The target is a YafO family toxin of a type II toxin-antitoxin system from Enterobacterales.

Target sequence: MSSSNNYCGIVYRTKKFADACLKNPEGEQLYNAFKDHWLKGYSPFFGKDILFARPDEALTLHIRHSHADSGQYEPEDSNKQHSAKESCWKKWKDGYVYRVPTSDSWLIYAVNENRDAMVMDYIHKAHEVTQCIQYMDQYIEITYSFLSYTKCNQMPYDEDPFDDKWLIENQNQ

Starting binder sequence: MKKRDLTEEELQELLDYFLFESDRGESGFFSVRVDDDVNKEQIRAFVERYGRENGLEVSILIS

Predicted complex (target, then binder):
């Protein structure tokens, strides 16, 4: 039977994240959804996925955040943030991939040069929380430890981890 | 020359953030970089005790 995964890489998580998942079944469901996002290239529960632009060290280390469907949405009658509306998430879950949904609940992770992912945290009010440099400094330190453990450099910040080169079928050339 | 010991709270924070596990969860890896004045043997002993108490085989790297 061929694998259902499309992309290469091993997914890791911190003890803190794993412990949170044990305490809350929704956390384990979120982690499993992230593995679908990372390894299959799509999950109905994750939308926008992007590098942190600040601080510069987080960018250079390829630390990313992926927007999770938290069930908290921009009101449908608002003229702003159309990607954060429940209707955008519903279309995304029905396979409409041209508008990528967003949220303020982010799964935070780092990527090494082998496309392994280290899942570090899941946070709410993420735009507000990640403005704090000391908070981001913790993710930077975890990432250095991850790179040391895997004996890899980070994936370069200008490399797209969802590019077709990372598909398993393209790794065997 | 006396190295700086960490508090129990600081030790637990290191464990929470720097003990890593793959999807299987049966083995772990602990890796941290600390200042030269930090008591690295204290950290190692703490992580080794955690592994013993939880039946977890932990590879430890403290630099």
């Amino acid at each position: 039977m061929s694998s259902s995964n499309n992309y290469c890489g091993i997914v890791y998580r911190t003890k803190k994240f794993a412990d949170a998942c044990l305490k809350n079944p929704e956390g384990e469901q979120l982690y499993n959804a992230f593995k679908d996002h990372w390894l299959k290239g799509y999950s109905p529960f994750f939308g926008k996925d992007i590098l942190f632009a600040r601080p510069d060290e987080a960018l250079t280390l390829h630390i990313r955040h992926s927007h999770a469907d938290s069930g908290q949405y921009e009101p449908e009658d608002s003229n702003k943030q159309h990607s954060a509306k429940e209707s955008c998430w519903k279309k995304w879950k029905d396979g409409y991939v041209y508008r990528v949904p967003t949220s303020d609940s982010w799964l935070i992770y780092a990527v090494n040069e082998n496309r392994d992912a280290m899942v570090m945290d899941y946070i709410h009010k993420a735009h507000e929380v990640t403005q704090c440099i000391q908070y981001m400094d913790q993710y930077i330190e975890i990432t250095y430890s991850f790179l040391s453990y895997t004996k890899c450099n980070q994936m370069p910040y200008d490399e797209d981890p969802f590019d077709d080169k990372w598909l398993i079928e393209n790794q065997n050339q | 020359m006396k190295k700086r010991d960490l508090t129990e709270e600081e030790l637990q924070e290191l464990l929470d953030y720097f003990l890593f596990e793959s999807d299987r969860g049966e083995s772990g890896f602990f890796s941290v970089r600390v200042d030269d004045d930090v008591n690295k043997e204290q950290i190692r002993a703490f992580v080794e005790r955690y592994g013993r108490e939880n039946g977890l085989e932990v590879s430890i790297l403290i630099s």

All structures and effects on binding here are computed estimates, untested by experiment.

Q: Would L19Q/F20T/Y50E strengthen the binder's grip on the target?

A: No, the predicted grip is far weaker, with no reliable bound arrangement. In the starting design, the first reference, binder L19 (first strand) and Y50 (second helix) lean on target K15, while F20 nestles among target T14, M118, I142, S145 and F146. Polar replacements probably suit these largely nonpolar contacts poorly.

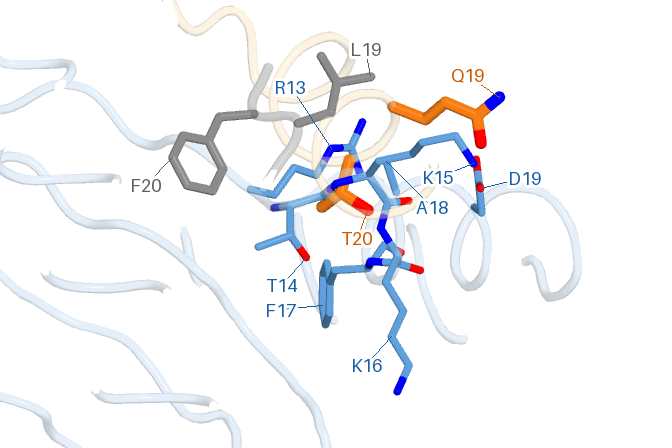
F20T and L19Q overlaid on the earlier pose near target T14 and K15, with old side chains gray, new ones orange and target residues blue. The close-ups each come from a single predicted structure, whose polar contacts are dashed; some don't hold up in repeat predictions, and the text doesn't count them.

Q: Should I expect Y17L/L19F/L61K to boost binding?

A: Yes, a boost is predicted, and this becomes the reference. In the binder's first helix, L17 gives up tyrosine's contacts with target K16 but keeps Q138 and I142. Binder F19 preserves the backbone hydrogen bond to target K15. On the binder's third strand, K61 hydrogen-bonds to target S148, which leucine only grazed. Any of these swaps could be responsible.

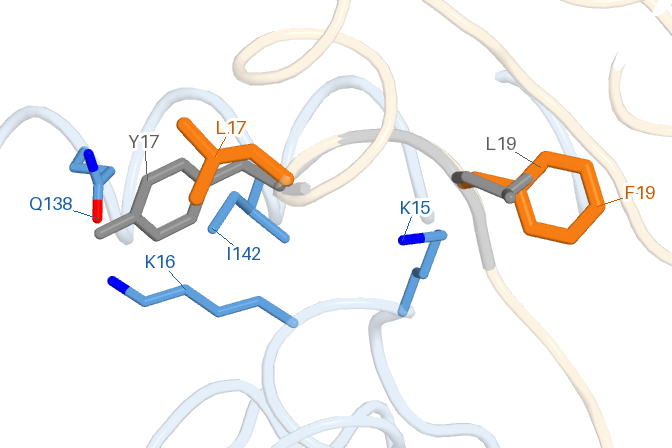
Y17L and L19F beside target K15, K16, Q138 and I142.

Q: Does the F18R variant hold the target as well as the reference?

A: No, it is predicted to hold less well. Binder F18, in the first helix, lies against target E141, I142 and S145. Arginine still touches E141 and hydrogen-bonds to S145, but loses I142, suggesting that nonpolar contact is worth more here than the added bond.

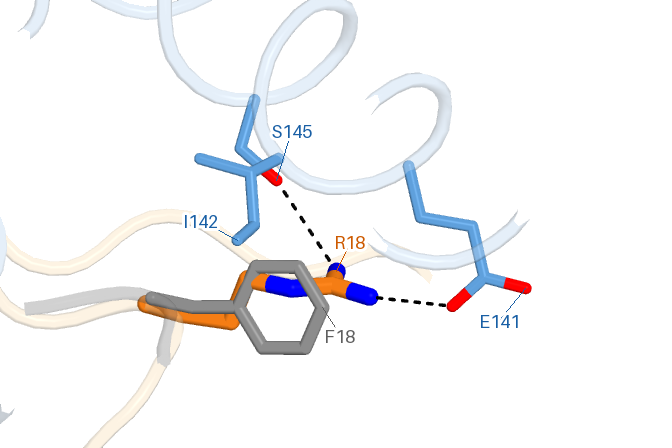
F18R beside target E141, I142 and S145.

Q: Does F20H/F29W/Y50R bind more tightly or more loosely?

A: Far more loosely, by prediction, and its placement is uncertain. Histidine brings polarity to binder F20's hydrophobic site, tryptophan enlarges second-strand F29 where it meets target Y12 and Y149, and arginine replaces Y50 beside the positive target K15. Each is a plausible liability.

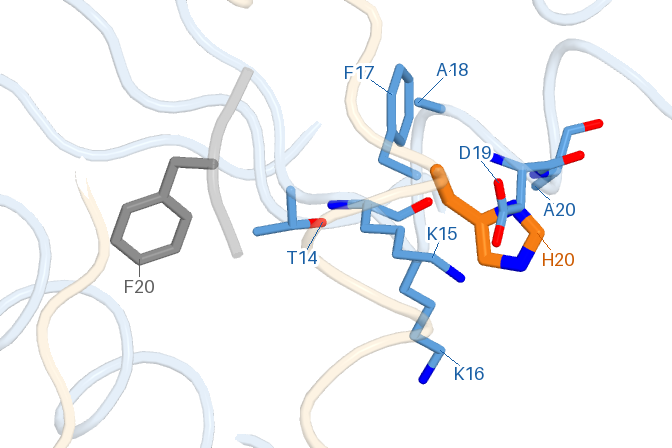
F20H overlaid on the earlier pose near target T14, K15 and F17.

Q: Would Q12Y/S31G/Y50Q strengthen the grip?

A: No, the modelled grip weakens sharply, leaving no dependable pose. Binder Q12, in the first helix, only brushes target K15, whereas second-strand S31 touches target S145 and makes a backbone hydrogen bond with it. Glycine may loosen that strand, and glutamine removes Y50's ring from beside target K15.

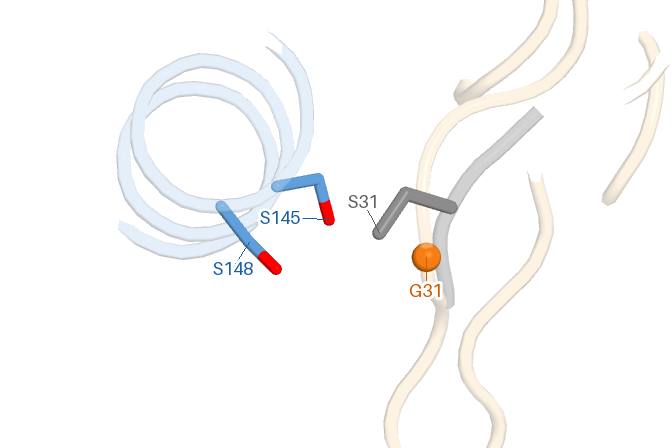
S31G beside target S145 and S148.

Q: Should I expect a boost from E21V/S22L/Y50E?

A: No, expect a steep decline, as the model cannot place the binder reliably. In the reference's first strand, E21 pairs its backbone with target R13 and S22 rests on target Y12. Valine and leucine can make backbone bonds too, so the cause is unclear, though binder Y50 is again replaced.

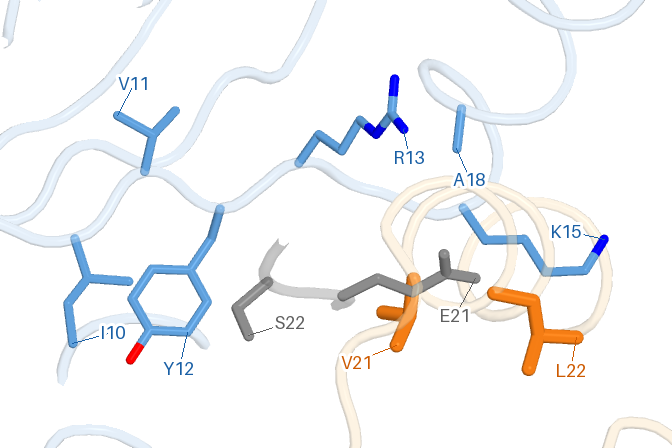
E21V and S22L overlaid on the earlier pose near target Y12 and R13.

Q: Does E21S/D23L/Y50D still hold on as well?

A: No, its predicted hold is much poorer, with no settled position. Binder loop residue D23 hydrogen-bonds to target Y31 and forms a salt bridge with K35, and leucine's side chain can do neither. Losing binder Y50 or shortening E21 may also contribute.

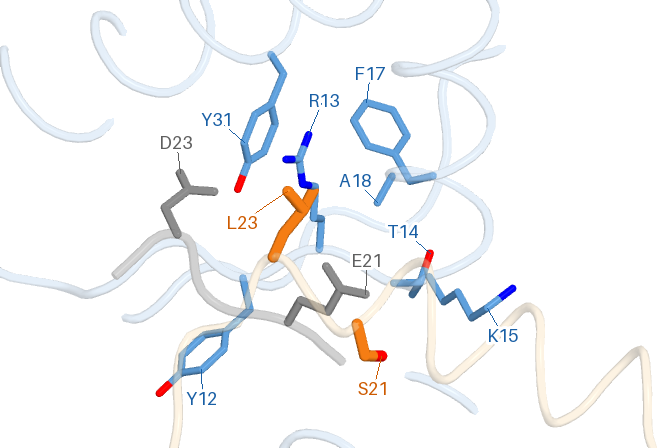
D23L and E21S overlaid on the earlier pose near target R13 and Y31.

Q: Could you tell me whether E21F/G28A/S59P binds more tightly or more loosely?

A: Far more tightly, the model predicts, making it the new reference. Binder F21 keeps the backbone bond to target R13 and adds contact with K15 and A18. In the binder's loops, P59 settles against target Y149, which serine hardly reached, while A28, like the glycine, makes no lasting contact. The added nonpolar surface plausibly outweighs binder F20's lost contact with target F146, though no swap is tested alone.

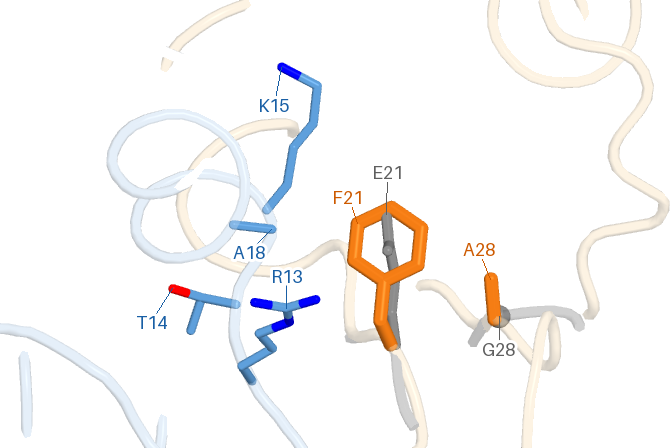
E21F and G28A with target R13, T14, K15 and A18.

Q: Would L15Q/L17H/F20V strengthen the grip?

A: No, the computed grip is far weaker. In the binder's first helix, Q15 still touches target K15, but H17 loses Q138 while keeping I142. Binder V20 meets target Y12 and M118 but gives up T14, I142 and S145, so valine seems too short to span the site.

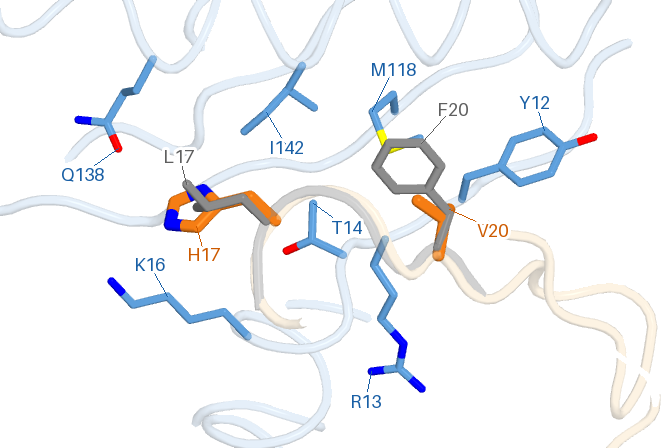
F20V and L17H near target Y12, T14, M118, Q138 and I142.

Q: Should I expect Q12Y/F18M/F29N to boost binding?

A: No, a large decline is predicted, without a trustworthy pose. The binder loses F18's ring from target E141, I142 and S145, and F29's from target Y12 and Y149. Small, polar asparagine is probably a poor partner for those tyrosines, while the role of the peripheral Q12Y swap is unknown.

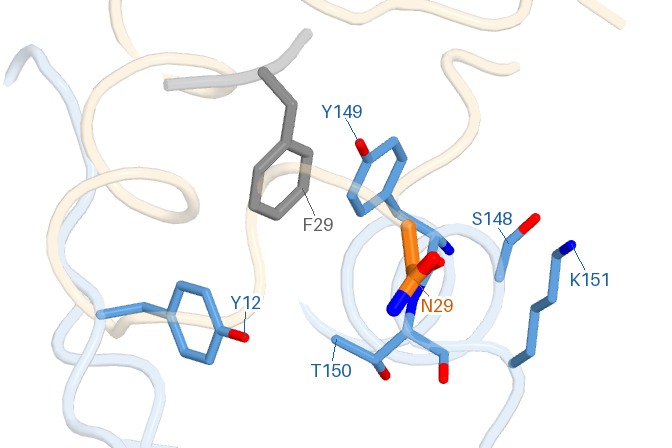
F29N overlaid on the earlier pose near target Y12 and Y149.

Q: Does F21W/D23Y/R33Q hold on as well as the reference?

A: No, it is predicted to hold far less well, and its pose is doubtful. Larger rings may crowd binder F21's place by target K15 and A18, and D23's place, now by target V11 and K35. Glutamine also cannot keep the salt bridge from binder R33, on the second strand, to target E141.

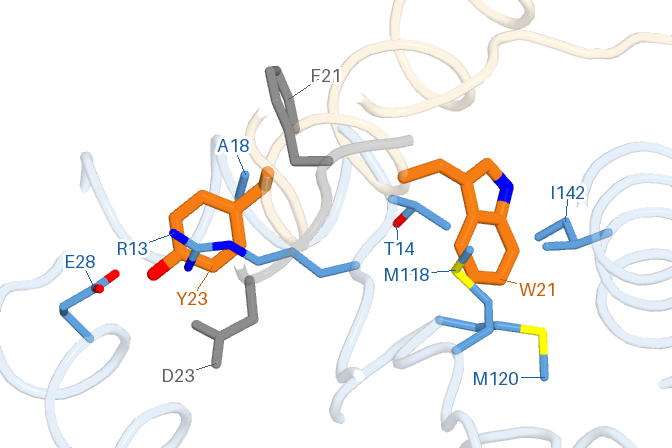
F21W and D23Y overlaid on the earlier pose near target R13, T14 and A18.

Q: Is Q12E/F19L/R33N a tighter or a looser binder?

A: Much looser in the prediction, with no clear docking position. Leucine at binder position 19 sat against target K15 in the starting design, and Q12 is marginal to the interface. Suspicion therefore falls on removing binder R33, which pairs with target E141 and touches Y144, but this remains an inference.

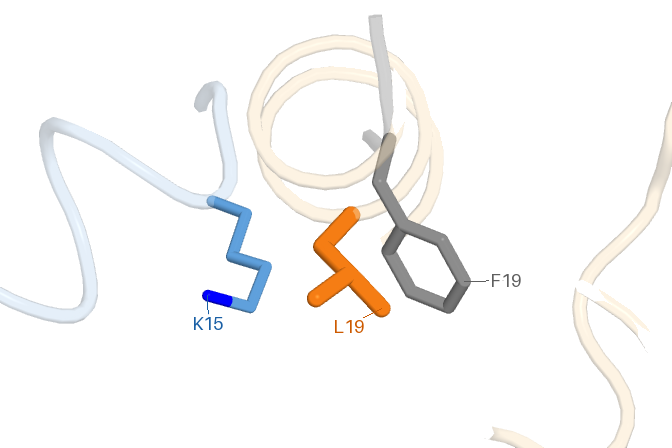
F19L overlaid on the earlier pose beside target K15.

Q: Would F18H/F21L/F29L strengthen the grip?

A: No, it weakens the predicted grip. Binder H18 keeps target I142 and hydrogen-bonds to S145 but loses E141. Binder L21 retains its backbone bond to target R13 yet misses K15 and A18, while L29 still meets both target tyrosines. The losses apparently outweigh gains nearby, including binder F20's return to target F146.

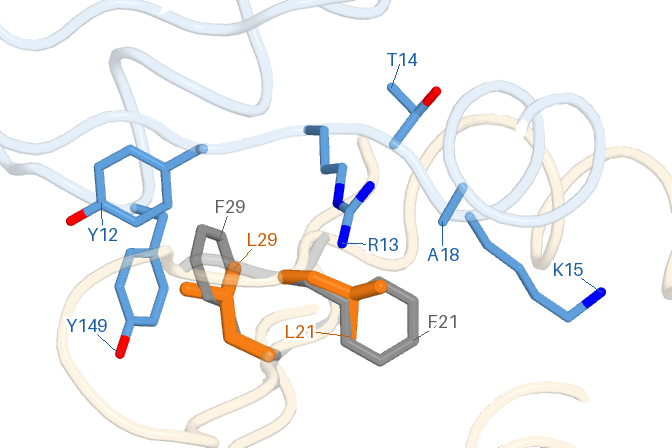
F21L and F29L near target Y12, K15, A18 and Y149.

Q: Should I expect a boost from D16S/F20Q/R33Y?

A: No, expect a severe decline, with no convincing modelled complex. The swaps remove the charges behind the salt bridges from binder D16 (first helix) to target K15 and from binder R33 to target E141. They also put a polar amide in binder F20's hydrophobic site, and the separate costs cannot be untangled.

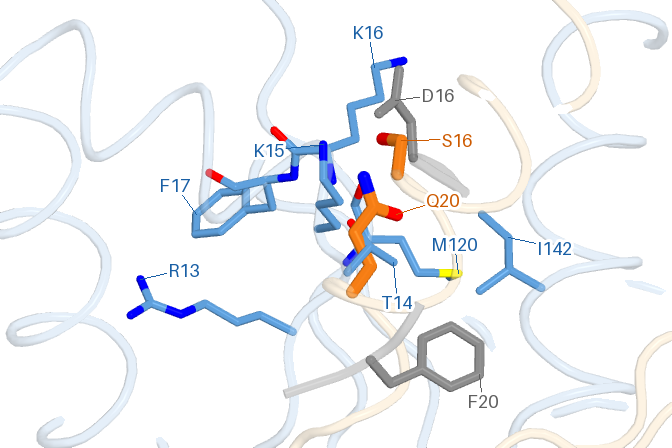
F20Q and D16S overlaid on the earlier pose near target T14, K15, K16 and I142.

Q: Does the S22P variant still hold on as well?

A: Yes, and even better by prediction, so it becomes the reference. Like serine, binder P22 rests on target Y12, but its ring may fix the end of the first strand in a useful shape. In the following loop, binder R24 trades contact with target I10 for a hydrogen bond to G9's backbone, and binder E26 takes over at I10. Binder F20 regains target F146 and leaves S145, with which binder S31 also loses a backbone bond.

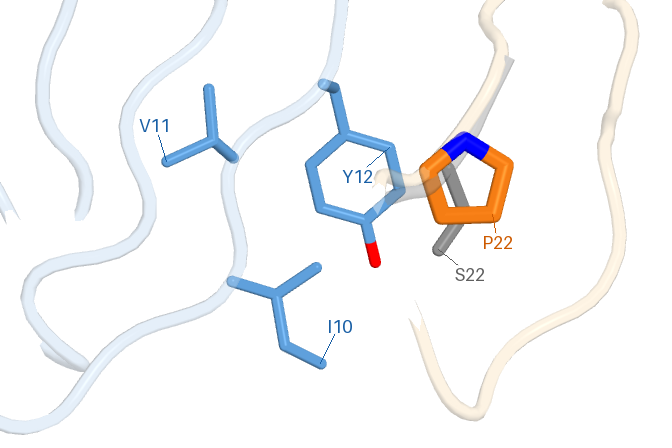
S22P beside target I10, V11 and Y12.

Q: Would you tell me whether E13D/L15E/K61R binds more tightly or more loosely?

A: Far more loosely, as modelled. Binder E15 gains a salt bridge to target K15, but binder D16 loses its own, and D13 drops a faint first-helix contact with target Q138. Binder R61 still hydrogen-bonds to target S148, but loses lysine's hold on that residue's backbone and on Y149. It also approaches target K151, which may repel it.

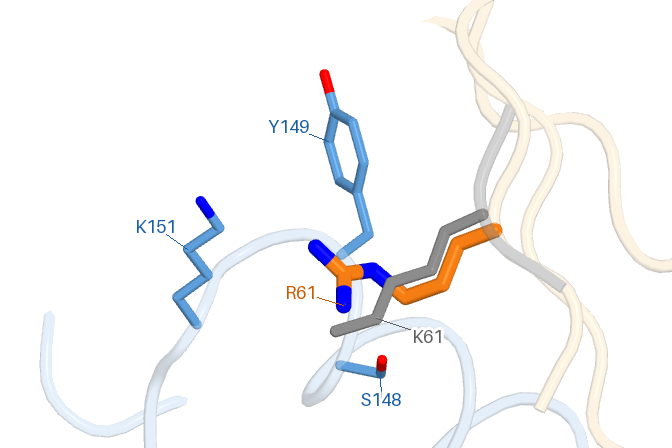
K61R beside target S148, Y149 and K151.

Q: Would E13K/F20I/S31K strengthen the grip?

A: No, the predicted grip is much weaker. Binder K13, like the glutamate, only skims target Q138, and K31 adds a hydrogen bond to target S148 while leaving Y149. Binder I20 keeps target T14 and M118 and picks up Y12, but loses I142 and F146. As with valine, a branched side chain seems to lack phenylalanine's reach.

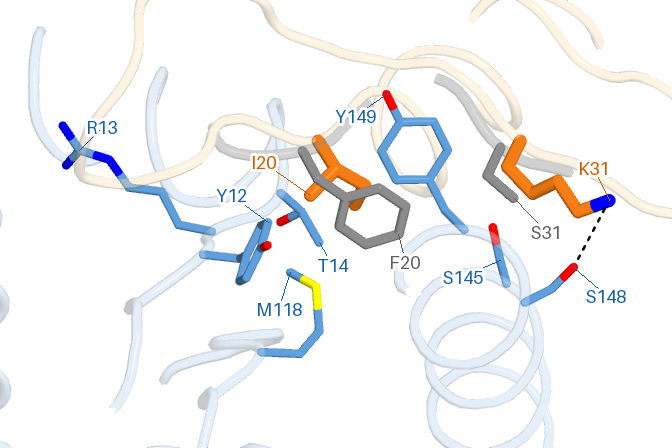
F20I and S31K near target Y12, T14, M118, S145, S148 and Y149.

The best design carries Y17L/L19F/E21F/S22P/G28A/S59P/L61K. It is predicted to bind far better than the starting binder, with a confidently modelled interface.

Final binder sequence: MKKRDLTEEELQELLDLFFFFPDRGESAFFSVRVDDDVNKEQIRAFVERYGRENGLEVPIKIS

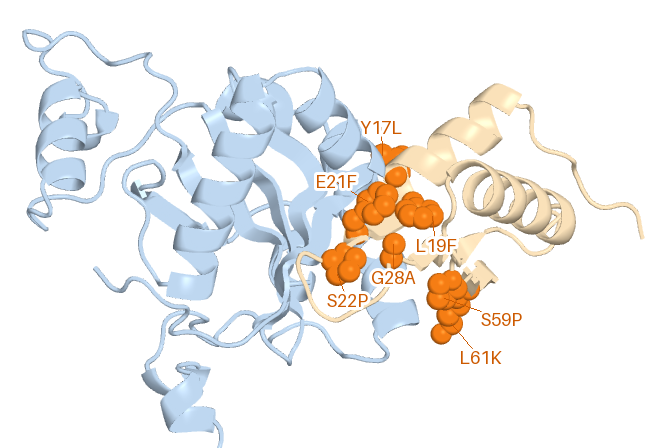
The final complex, with the target pale blue, the binder pale orange and side chains that differ from the start as orange spheres.

The predictions favor a binder strand that pairs its backbone with target K15 and R13 through positions 19 and 21, continuing to V11 through D23. They favor phenylalanine at binder 18 against target I142, at 20 among T14, M118, I142 and F146, and at 21 over K15 and A18. Proline suits binder 22 beside target Y12, and F29 and P59 cover target Y149. Around this core, the favored design keeps binder D16 and Y50 by target K15, R33 by Y144, and K61 bonded to S148.

The predictions argue against smaller or polar residues at binder 20, charged or polar ones at 50, and trading nonpolar contact at 18 for a hydrogen bond. Only F18R and S22P are tested alone, so the other preferences rest on swaps made in combination.